Nanobody design against a Spiralia HEAT repeat protein

How does a binder grip a surface made largely of charged side chains and exposed loops? This site on a HEAT repeat domain-containing protein from Spiralia offers proline rings as small nonpolar footholds, set among acidic and basic groups that are costly to strip of water unless they find a polar partner. The structures and outcomes described here all come from computation, and none has been checked at the bench.

Target sequence, possibly one domain of the protein: MKLKRAQRREPSPENVRPSELPVRQALSLASQTEDIEVVLDLTRHPSPEVRQRALREMCPCRVKTDLSAFWQRVLEMKDDPEARVRQQVAHTLCDGAPNHMEHEVVEVLREFNRDADATVRRMVHKALVSYDRTGRWNVL

Starting nanobody: EVQLVESGGGLVQPGRSLTLSCAASGFTKTLSYMGWYRQAPGKQRELVAAISNGRTSYADSVKGRFTISRDNAKNSIYLQMNSLRPEDTALYYCAAVDSSDEEVYWGQGTQVTVSS

Computed backbone of the complex, before any changes:
């Protein structure tokens, strides 16, 4: 068995960060973690499946801390190059983004209404119709 | 075997430019996602720029200064780094995701040092 390793002169890799984990381990961690910092790091993983899973598996009932950093990260991810990740961003914003972030959320939904991906456009179109009618965009 | 090889790093003065290259070899299928990451001493590895299916994404700290591009025929990506700052000093890694294995591959890294 041949092991691929970084050079010995580099700092020890004993503390592998979640964003550097193999995909299978990162997916498992996304489904189990109660630590917001772990969730945030997983949203920076190179695998689009891991980034999508980190958002999908995040539940406020499971992560018992101030979620402002999470919602700011979700807004930043609007520019993710992978459509499956942007689909998850749209879903996450429409499912539970807090009311005090209304302005930022609605601006992202309007940008997504012009996204190249049809699923992203369909999801946010439904939310924007609801918003125009009732003032509620978090309808999932 | 699968390899990602970075090149183009070096020592440069603030305000100057560098181009990093990453060549991918040993892949039997198309790479779906490729990106540049960097890690400064004592800091977490962070995304710098990524490209997938022609769509690009950039960290806020590099928008307008760095440009990622891809040459599919050569299985290579590039990072044009303009207006370099001391804060850009880091070890720069190439990463790629193989669509068939859904595994992430990392290069060994190339050092960029921006200093007077």
């Amino acid at each position: 068995m041949k092991l691929k390793r970084a050079q010995r002169r580099e700092p020890s890799p004993e503390n592998v960060r979640p964003s550097e984990l193999p995909v299978r381990q990162a997916l498992s961690l996304a489904s189990q973690t109660e630590d917001i910092e772990v969730v945030l790091d997983l949203t920076r993983h190179p695998s689009p499946e891991v980034r999508q899973r980190a958002l999908r598996e995040m539940c406020p009932c499971r992560v018992k801390t101030d979620l402002s950093a999470f919602w700011q990260r979700v807004l930043e991810m609007k520019d993710d190059p992978e459509a499956r990740v942007r689909q998850q961003v749209a879903h996450t914003l429409c499912d539970g983004a807090p009311n005090h972030m209304e302005h930022e959320v609605v601006e992202v939904l309007r940008e997504f209404n012009r996204d190249a991906d049809a699923t992203v456009r369909r999801m946010v179109h439904k939310a924007l119709v609801s918003y125009d009618r009732t003032g509620r965009w978090n309808v999932l | 075997e699968v390899q990602l090889v970075e090149s183009g790093g070096g020592l440069v003065q603030p305000g100057r430019s560098l181009t990093l290259s990453c060549a991918a070899s040993g892949f039997t299928k198309t790479l779906s996602y490729m990106g540049w990451y960097r890690q400064a001493p004592g800091k977490q590895r962070e995304l710098v720029a990524a490209i997938s299916n022609g769509r690009t994404s950039y960290a806020d700290s590099v928008k307008g200064r760095f440009t990622i591009s891809r040459d599919n025929a050569k299985n290579s990506i590039y990072l044009q780094m303009n207006s370099l700052r001391p804060e850009d000093t880091a070890l720069y890694y190439c990463a790629a995701v193989d669509s068939s294995d859904e595994e992430v591959y990392w290069g060994q890294g190339t050092q960029v040092t921006v200093s007077s």

Numbering runs sequentially along each chain and follows no antibody scheme. At the start, binder Tyr33 in CDR1 spans target Pro46 and Pro81. Framework Tyr37 and Trp106 and CDR3 Val104 gather around the first proline, and CDR2 Ser52, Arg55 and Ser57 around the second. Each round makes its replacements in the best design so far.

Round 1 makes the replacement V104W in CDR3, and computed binding goes down sharply. The valine rests against target Pro46 and Ser47, whereas the tryptophan variant cannot be placed reliably on the target. A likely reading is that an indole is too large for this space. Val104 stays.

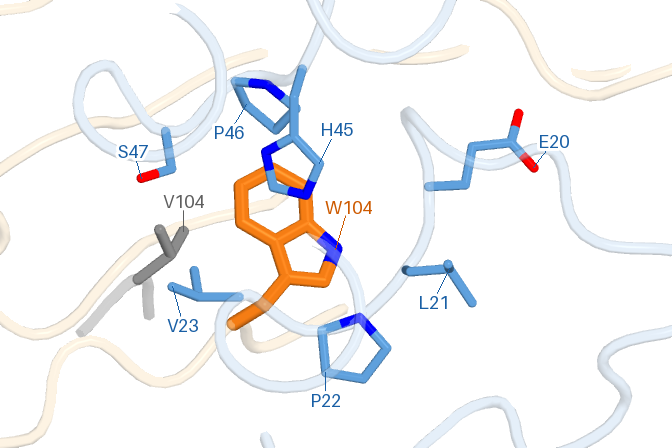
V104W near target Pro46 and Ser47, with the old side chain gray, the new one orange and target residues blue. Here and below, any dashes link polar atoms that lie close in one sampled model; the description keeps to bonds found in a majority of the models.

Round 2 combines Y33W in CDR1 with S52D and S57D in CDR2, and scores far below the starting design. Before the change, all three residues touch target Pro81, with Ser52 hydrogen bonding to target Glu82 and Ser57 to the backbone of target Asp79. Afterward no convincing complex emerges. Two new carboxylates may be repelled by this acidic loop, though their effect cannot be separated from that of the larger ring.

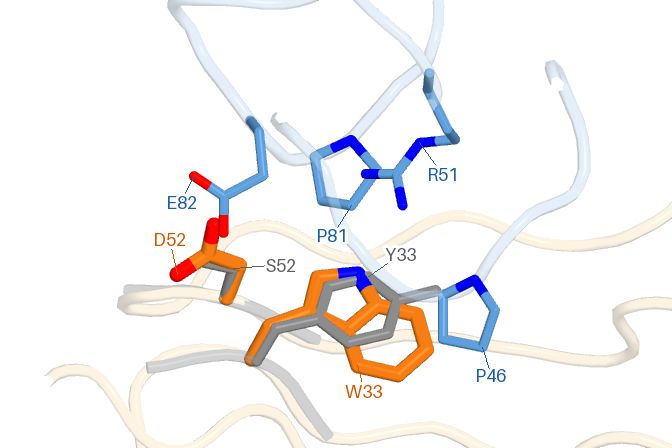
Y33W and S52D overlaid on the earlier pose, near target Pro46, Pro81 and Glu82.

In round 3, T28I in CDR1 with N53G and Y58S in CDR2 is predicted to be beneficial. None of these positions holds a steady contact with the target before or after, but binder Tyr33 now also reaches target Glu82. The effect may be indirect, through the way the loops settle, and no single replacement can take the credit. All three are carried forward.

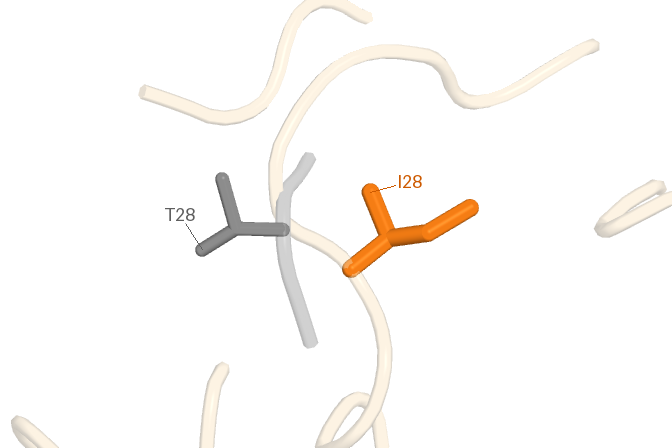
T28I, with no target residue near enough to be drawn.

Round 4 pairs A50M with S52W in CDR2 and is computed to be strongly unfavorable. Ala50 only grazes target Pro81, while Ser52 fits against target Pro81 and Glu82. With both enlarged, the binder has no dependable placement. Crowding and loss of the serine's hydrogen bond are both plausible causes.

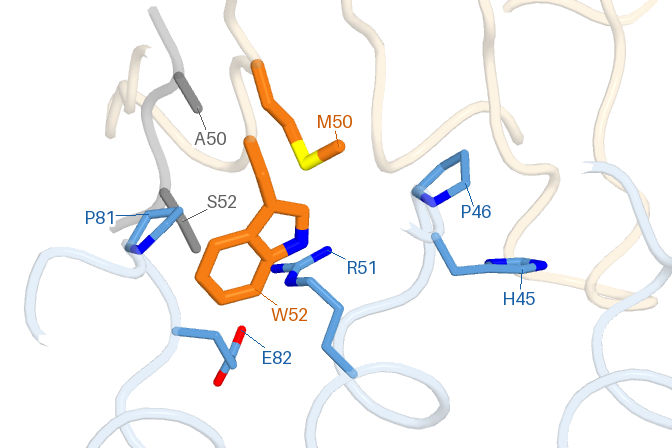
A50M and S52W beside target Pro46, Pro81 and Glu82.

Round 5 brings I51V in CDR2 together with E102D and V104A in CDR3, and the result is inferior by the score. Position 51 still skims target Pro81, and the shorter acid at 102 remains near the like charge of target Glu49. Ala104 keeps target Pro46 but loses Ser47. Binder Ala95 and Val97 gain contact with that proline, while framework Gln44 loses a hydrogen bond to target Arg17. Reduced coverage at 104 may contribute, and the set is dropped.

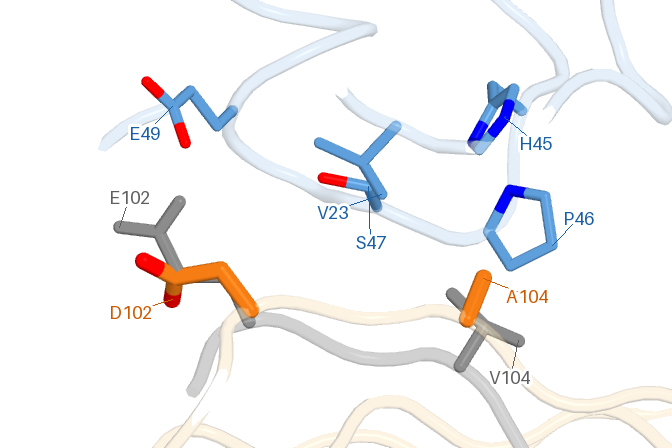
V104A and E102D near target Pro46, Ser47 and Glu49.

With S57G alone in round 6, computed binding drops steeply. In the best design so far, this CDR2 serine only brushes target Asp79 and Pro81, and glycine retains just the light touch on Asp79. So small a contact change hardly explains the result. Glycine's extra backbone freedom may loosen the loop.

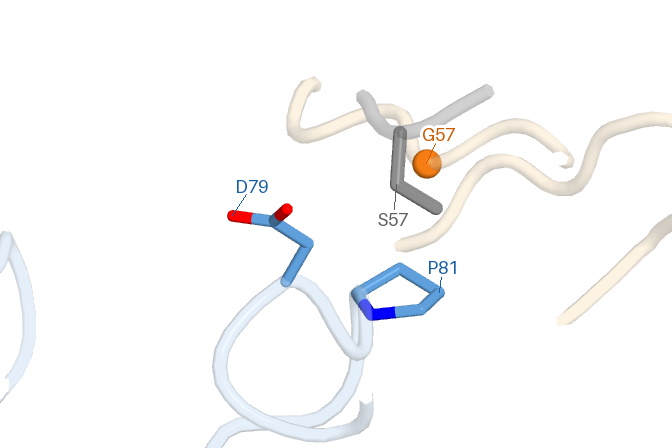
S57G beside target Asp79 and Pro81.

Round 7 tests Y33D, which is predicted to be highly deleterious. The CDR1 tyrosine lies against target Pro46, Pro81 and Glu82, linking two target loops, and the aspartate variant yields no trustworthy pose. Aromatic rings pack well against prolines, so the likely cost is losing that broad surface while bringing a negative charge toward Glu82.

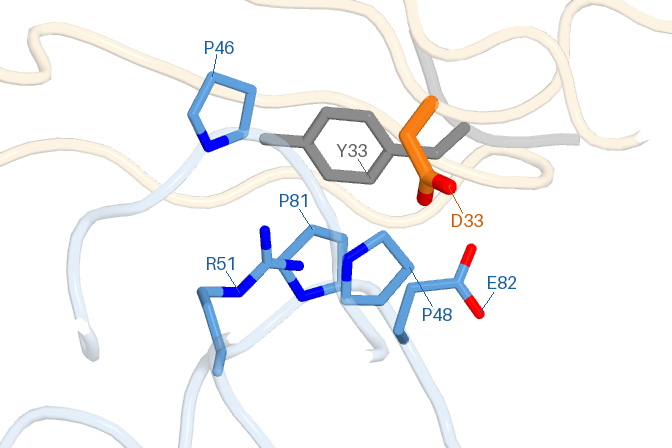
Y33D among target Pro46, Pro81 and Glu82.

Round 8, S52Y with S57G, scores far below the best design so far. Ser52 gives up its close fit and hydrogen bond at target Glu82, and no clear binding arrangement takes their place. Since S57G is very costly alone, this pair says little about the tyrosine itself.

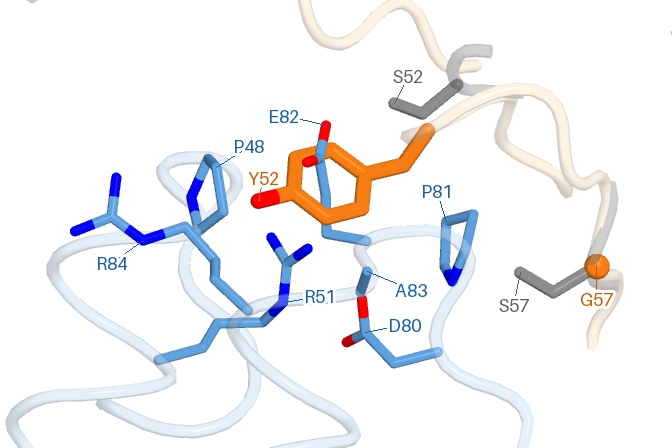
S52Y and S57G overlaid on the earlier pose, near target Asp80, Pro81 and Glu82.

Round 9 introduces R55L and S57Y in CDR2, a pair computed to be very unfavorable. Arg55 lies along target Pro81 and Arg86 and forms a salt bridge with target Asp115, while Ser57 makes only glancing contact. The variant's position on the target is uncertain. Leucine cannot supply the salt bridge, although the bulky tyrosine may also interfere.

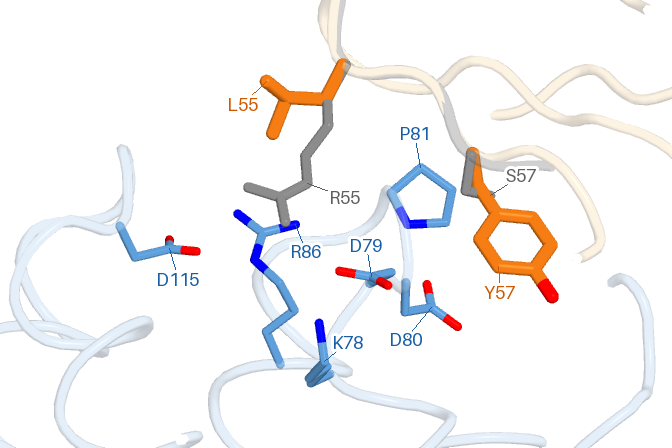
R55L and S57Y overlaid on the earlier pose, near target Asp79, Pro81, Arg86 and Asp115.

In round 10, R55W and E102D together send computed binding far down. No reliable complex is obtained. Tryptophan offers a broad face but no charge to pair with target Asp115, and aspartate preserves the negative charge that Glu102 holds near target Glu49. This round alone cannot divide the loss between them.

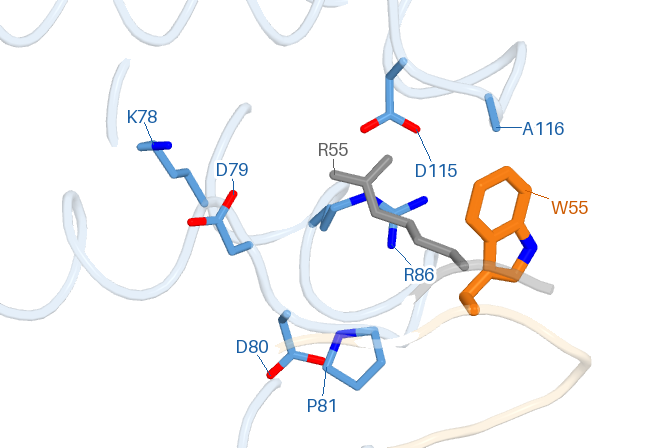
R55W near target Pro81, Arg86, Asp115 and Ala116.

Round 11 installs S52R and S57R and is markedly inferior by the score. Positive charges might seem suited to a target loop bearing Asp79 and Glu82, yet the model finds no settled way to dock this variant. Ser52 sits right against that loop, so a long side chain may lack room there whatever its charge.

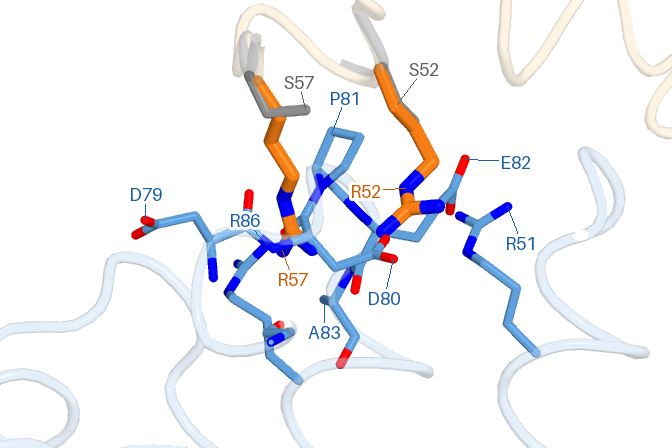
S52R and S57R overlaid on the earlier pose, near target Asp79, Asp80 and Glu82.

Round 12 joins S32P in CDR1 to G53S in CDR2 and is predicted to be deleterious. Proline loses the serine's faint contact with target Glu82, and position 53 still has no steady partner. In CDR3, Val97 picks up target Pro46 and Ser47 as Val104 lets go of Ser47. Both replacements restrict the backbone, which might disturb the neighboring binder residues Tyr33 and Ser52.

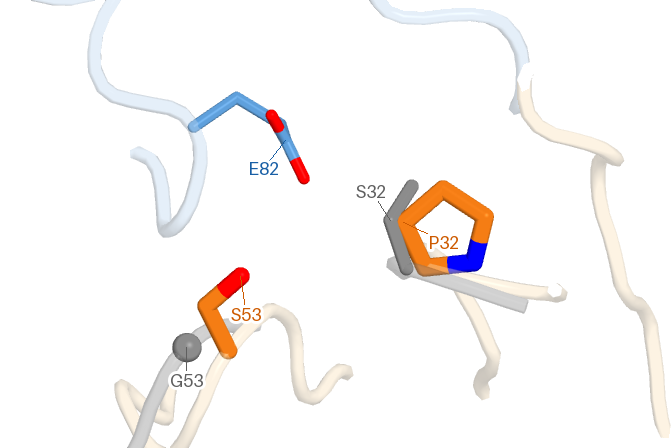
S32P and G53S with target Glu82.

Round 13 adds a methyl group to each of two serines, S52T and S57T, and scores below the best design so far. Thr52 retains the packing on target Pro81 and Glu82 and the hydrogen bond to the latter. Thr57 makes firmer contact with Pro81 and hydrogen bonds to the backbone of target Asp79. These contacts look no poorer and do not explain the decline.

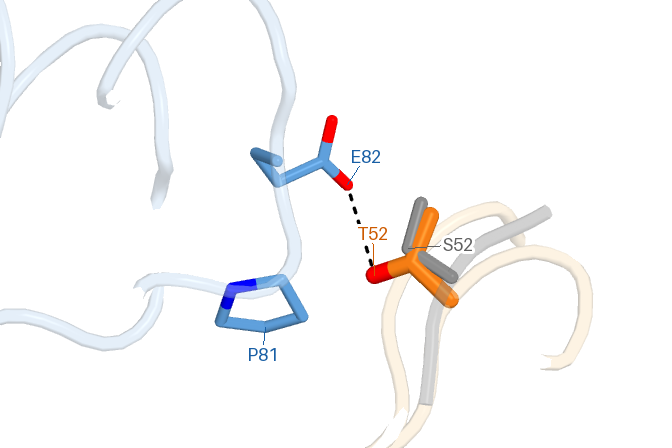
S52T beside target Pro81 and Glu82.

Round 14 takes R55W by itself, and it is computed to be strongly unfavorable. The variant again lacks a credible pose, so this replacement is sufficient for a loss like that in round 10. Arginine's flexible reach to target Asp115 probably matters more than its repulsion from target Arg86, though the indole's bulk could add to the cost.

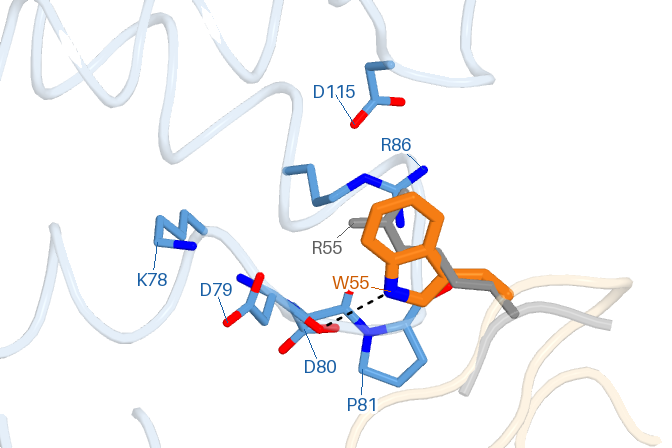
R55W among target Pro81, Arg86 and Asp115.

In round 15 the replacement is S57N, and computed binding goes up. Where serine only brushes target Asp79 and Pro81, asparagine settles against Asp79. A somewhat longer, neutral polar side chain appears to close the gap without adding charge, although no new hydrogen bond is seen. Asn57 joins the replacements from round 3 in the best design so far.

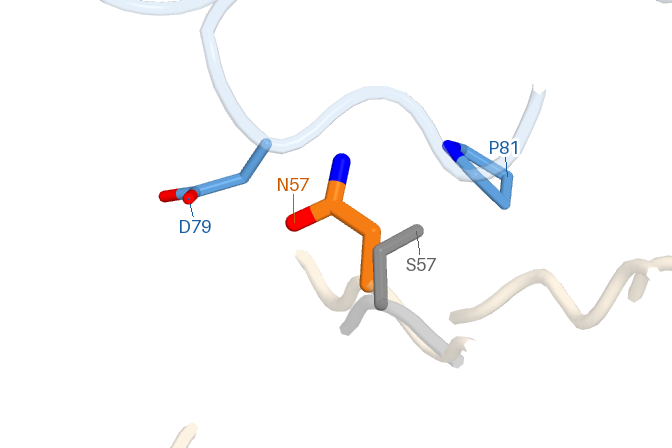
S57N beside target Asp79 and Pro81.

Round 16 combines the reversal N57S with E103D and V104A in CDR3, and is far inferior by the score. The restored serine still meets target Asp79, but Asp103 loses a light touch on target Val23. Ala104 leaves target Pro46 and Ser47 and merely grazes Val23.

The wider interface also shifts. Binder Tyr33 trades target Glu82 for Arg51, binder Val97 leaves target Pro48, and binder Glu102 loses a salt bridge to target Arg84. A new hydrogen bond from binder Tyr37 to the backbone of target Arg44 and a salt bridge from binder Lys63 to target Asp79 apparently do not compensate. As in round 5, alanine at 104 is a suspect but is not isolated.

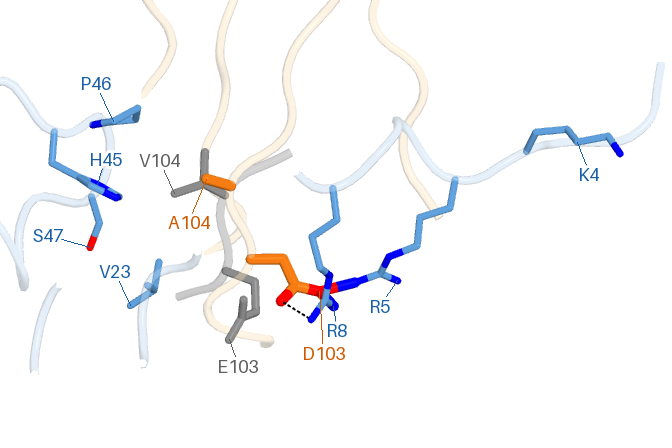
V104A and E103D near target Val23, Pro46 and Ser47.

Round 17 examines E103D alone, which is predicted to be neutral. Either acid only skims target Val23, suggesting that side-chain length matters little here. This points to N57S, V104A or the combination as the source of the previous loss. Glu103 is retained.

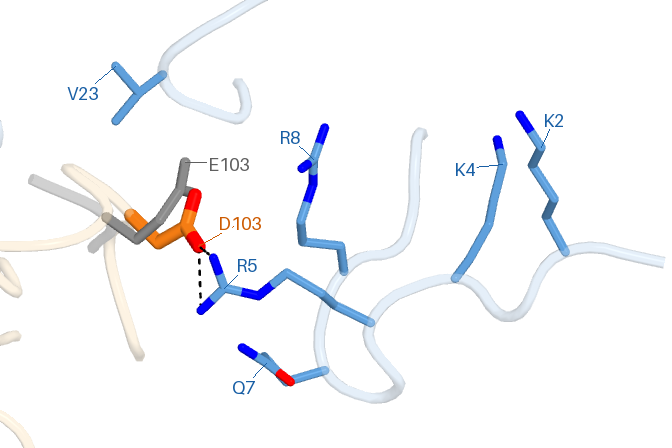
E103D near target Lys4, Arg5, Arg8 and Val23.

Round 18 makes S32G in CDR1 and D101G in CDR3, and scores above the best design so far. Gly32 keeps a faint contact with target Glu82. Asp101 has no steady partner, whereas Gly101 forms a backbone hydrogen bond to target Ser47. Binder Val97 moves from target Pro48 to Pro46 and Ser47, and binder Glu102 loses both its closeness to target Glu49 and its salt bridge with target Arg84. Glycine may let CDR3 adopt a better-fitting shape, but the two replacements are not tested apart. Both are kept.

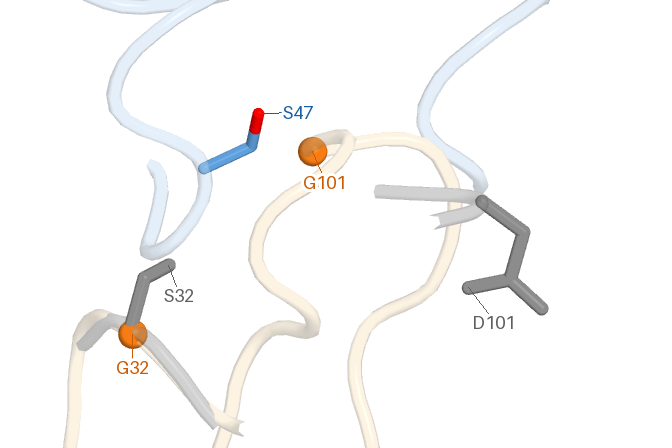
D101G and S32G with target Ser47, the earlier binder overlaid on the variant's pose.

The best design overall comes from round 18. It carries T28I, S32G, N53G, S57N, Y58S and D101G, scores far above the start, and has a confidently predicted interface.

Final nanobody: EVQLVESGGGLVQPGRSLTLSCAASGFIKTLGYMGWYRQAPGKQRELVAAISGGRTNSADSVKGRFTISRDNAKNSIYLQMNSLRPEDTALYYCAAVDSSGEEVYWGQGTQVTVSS

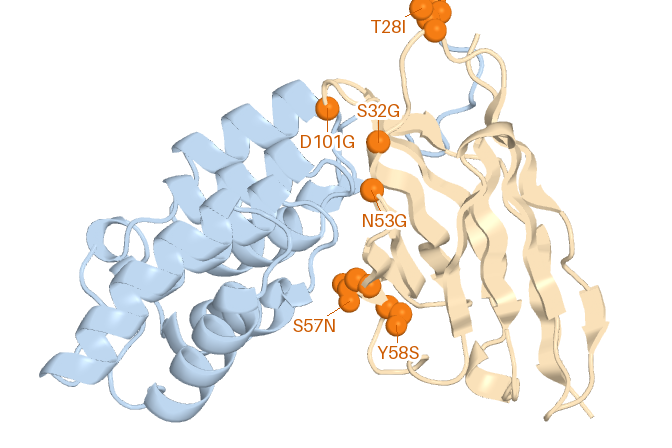
The whole final complex, with the target pale blue, the binder pale orange and side chains that differ from the start as orange spheres.

For this target, the predictions favor a binder that covers Pro46 and Pro81 and meets the surrounding charges with well-placed polar groups. On the binder, that means tyrosine at 33 to span both prolines, with aromatic Tyr37 and Trp106 and compact, nonpolar Val97 and Val104 around target Pro46. In CDR2 they favor a small hydroxyl side chain at 52 for target Glu82, arginine at 55 for target Asp115, and asparagine at 57 against target Asp79. Hydrogen bonds from binder Gln44 to target Arg17 and from the Gly101 backbone to target Ser47 complete the modelled interface. The glycines at 32, 53 and 101 are supported only as parts of combinations.

The predictions disfavor tryptophan at 55 or 104, aspartate at 33 and glycine at 57, each of which is costly alone. They also disfavor combinations that put bulky or charged residues at 52 and 57, or that shrink Val104 to alanine. At this site, added size or an extra contact is no assurance of better computed binding.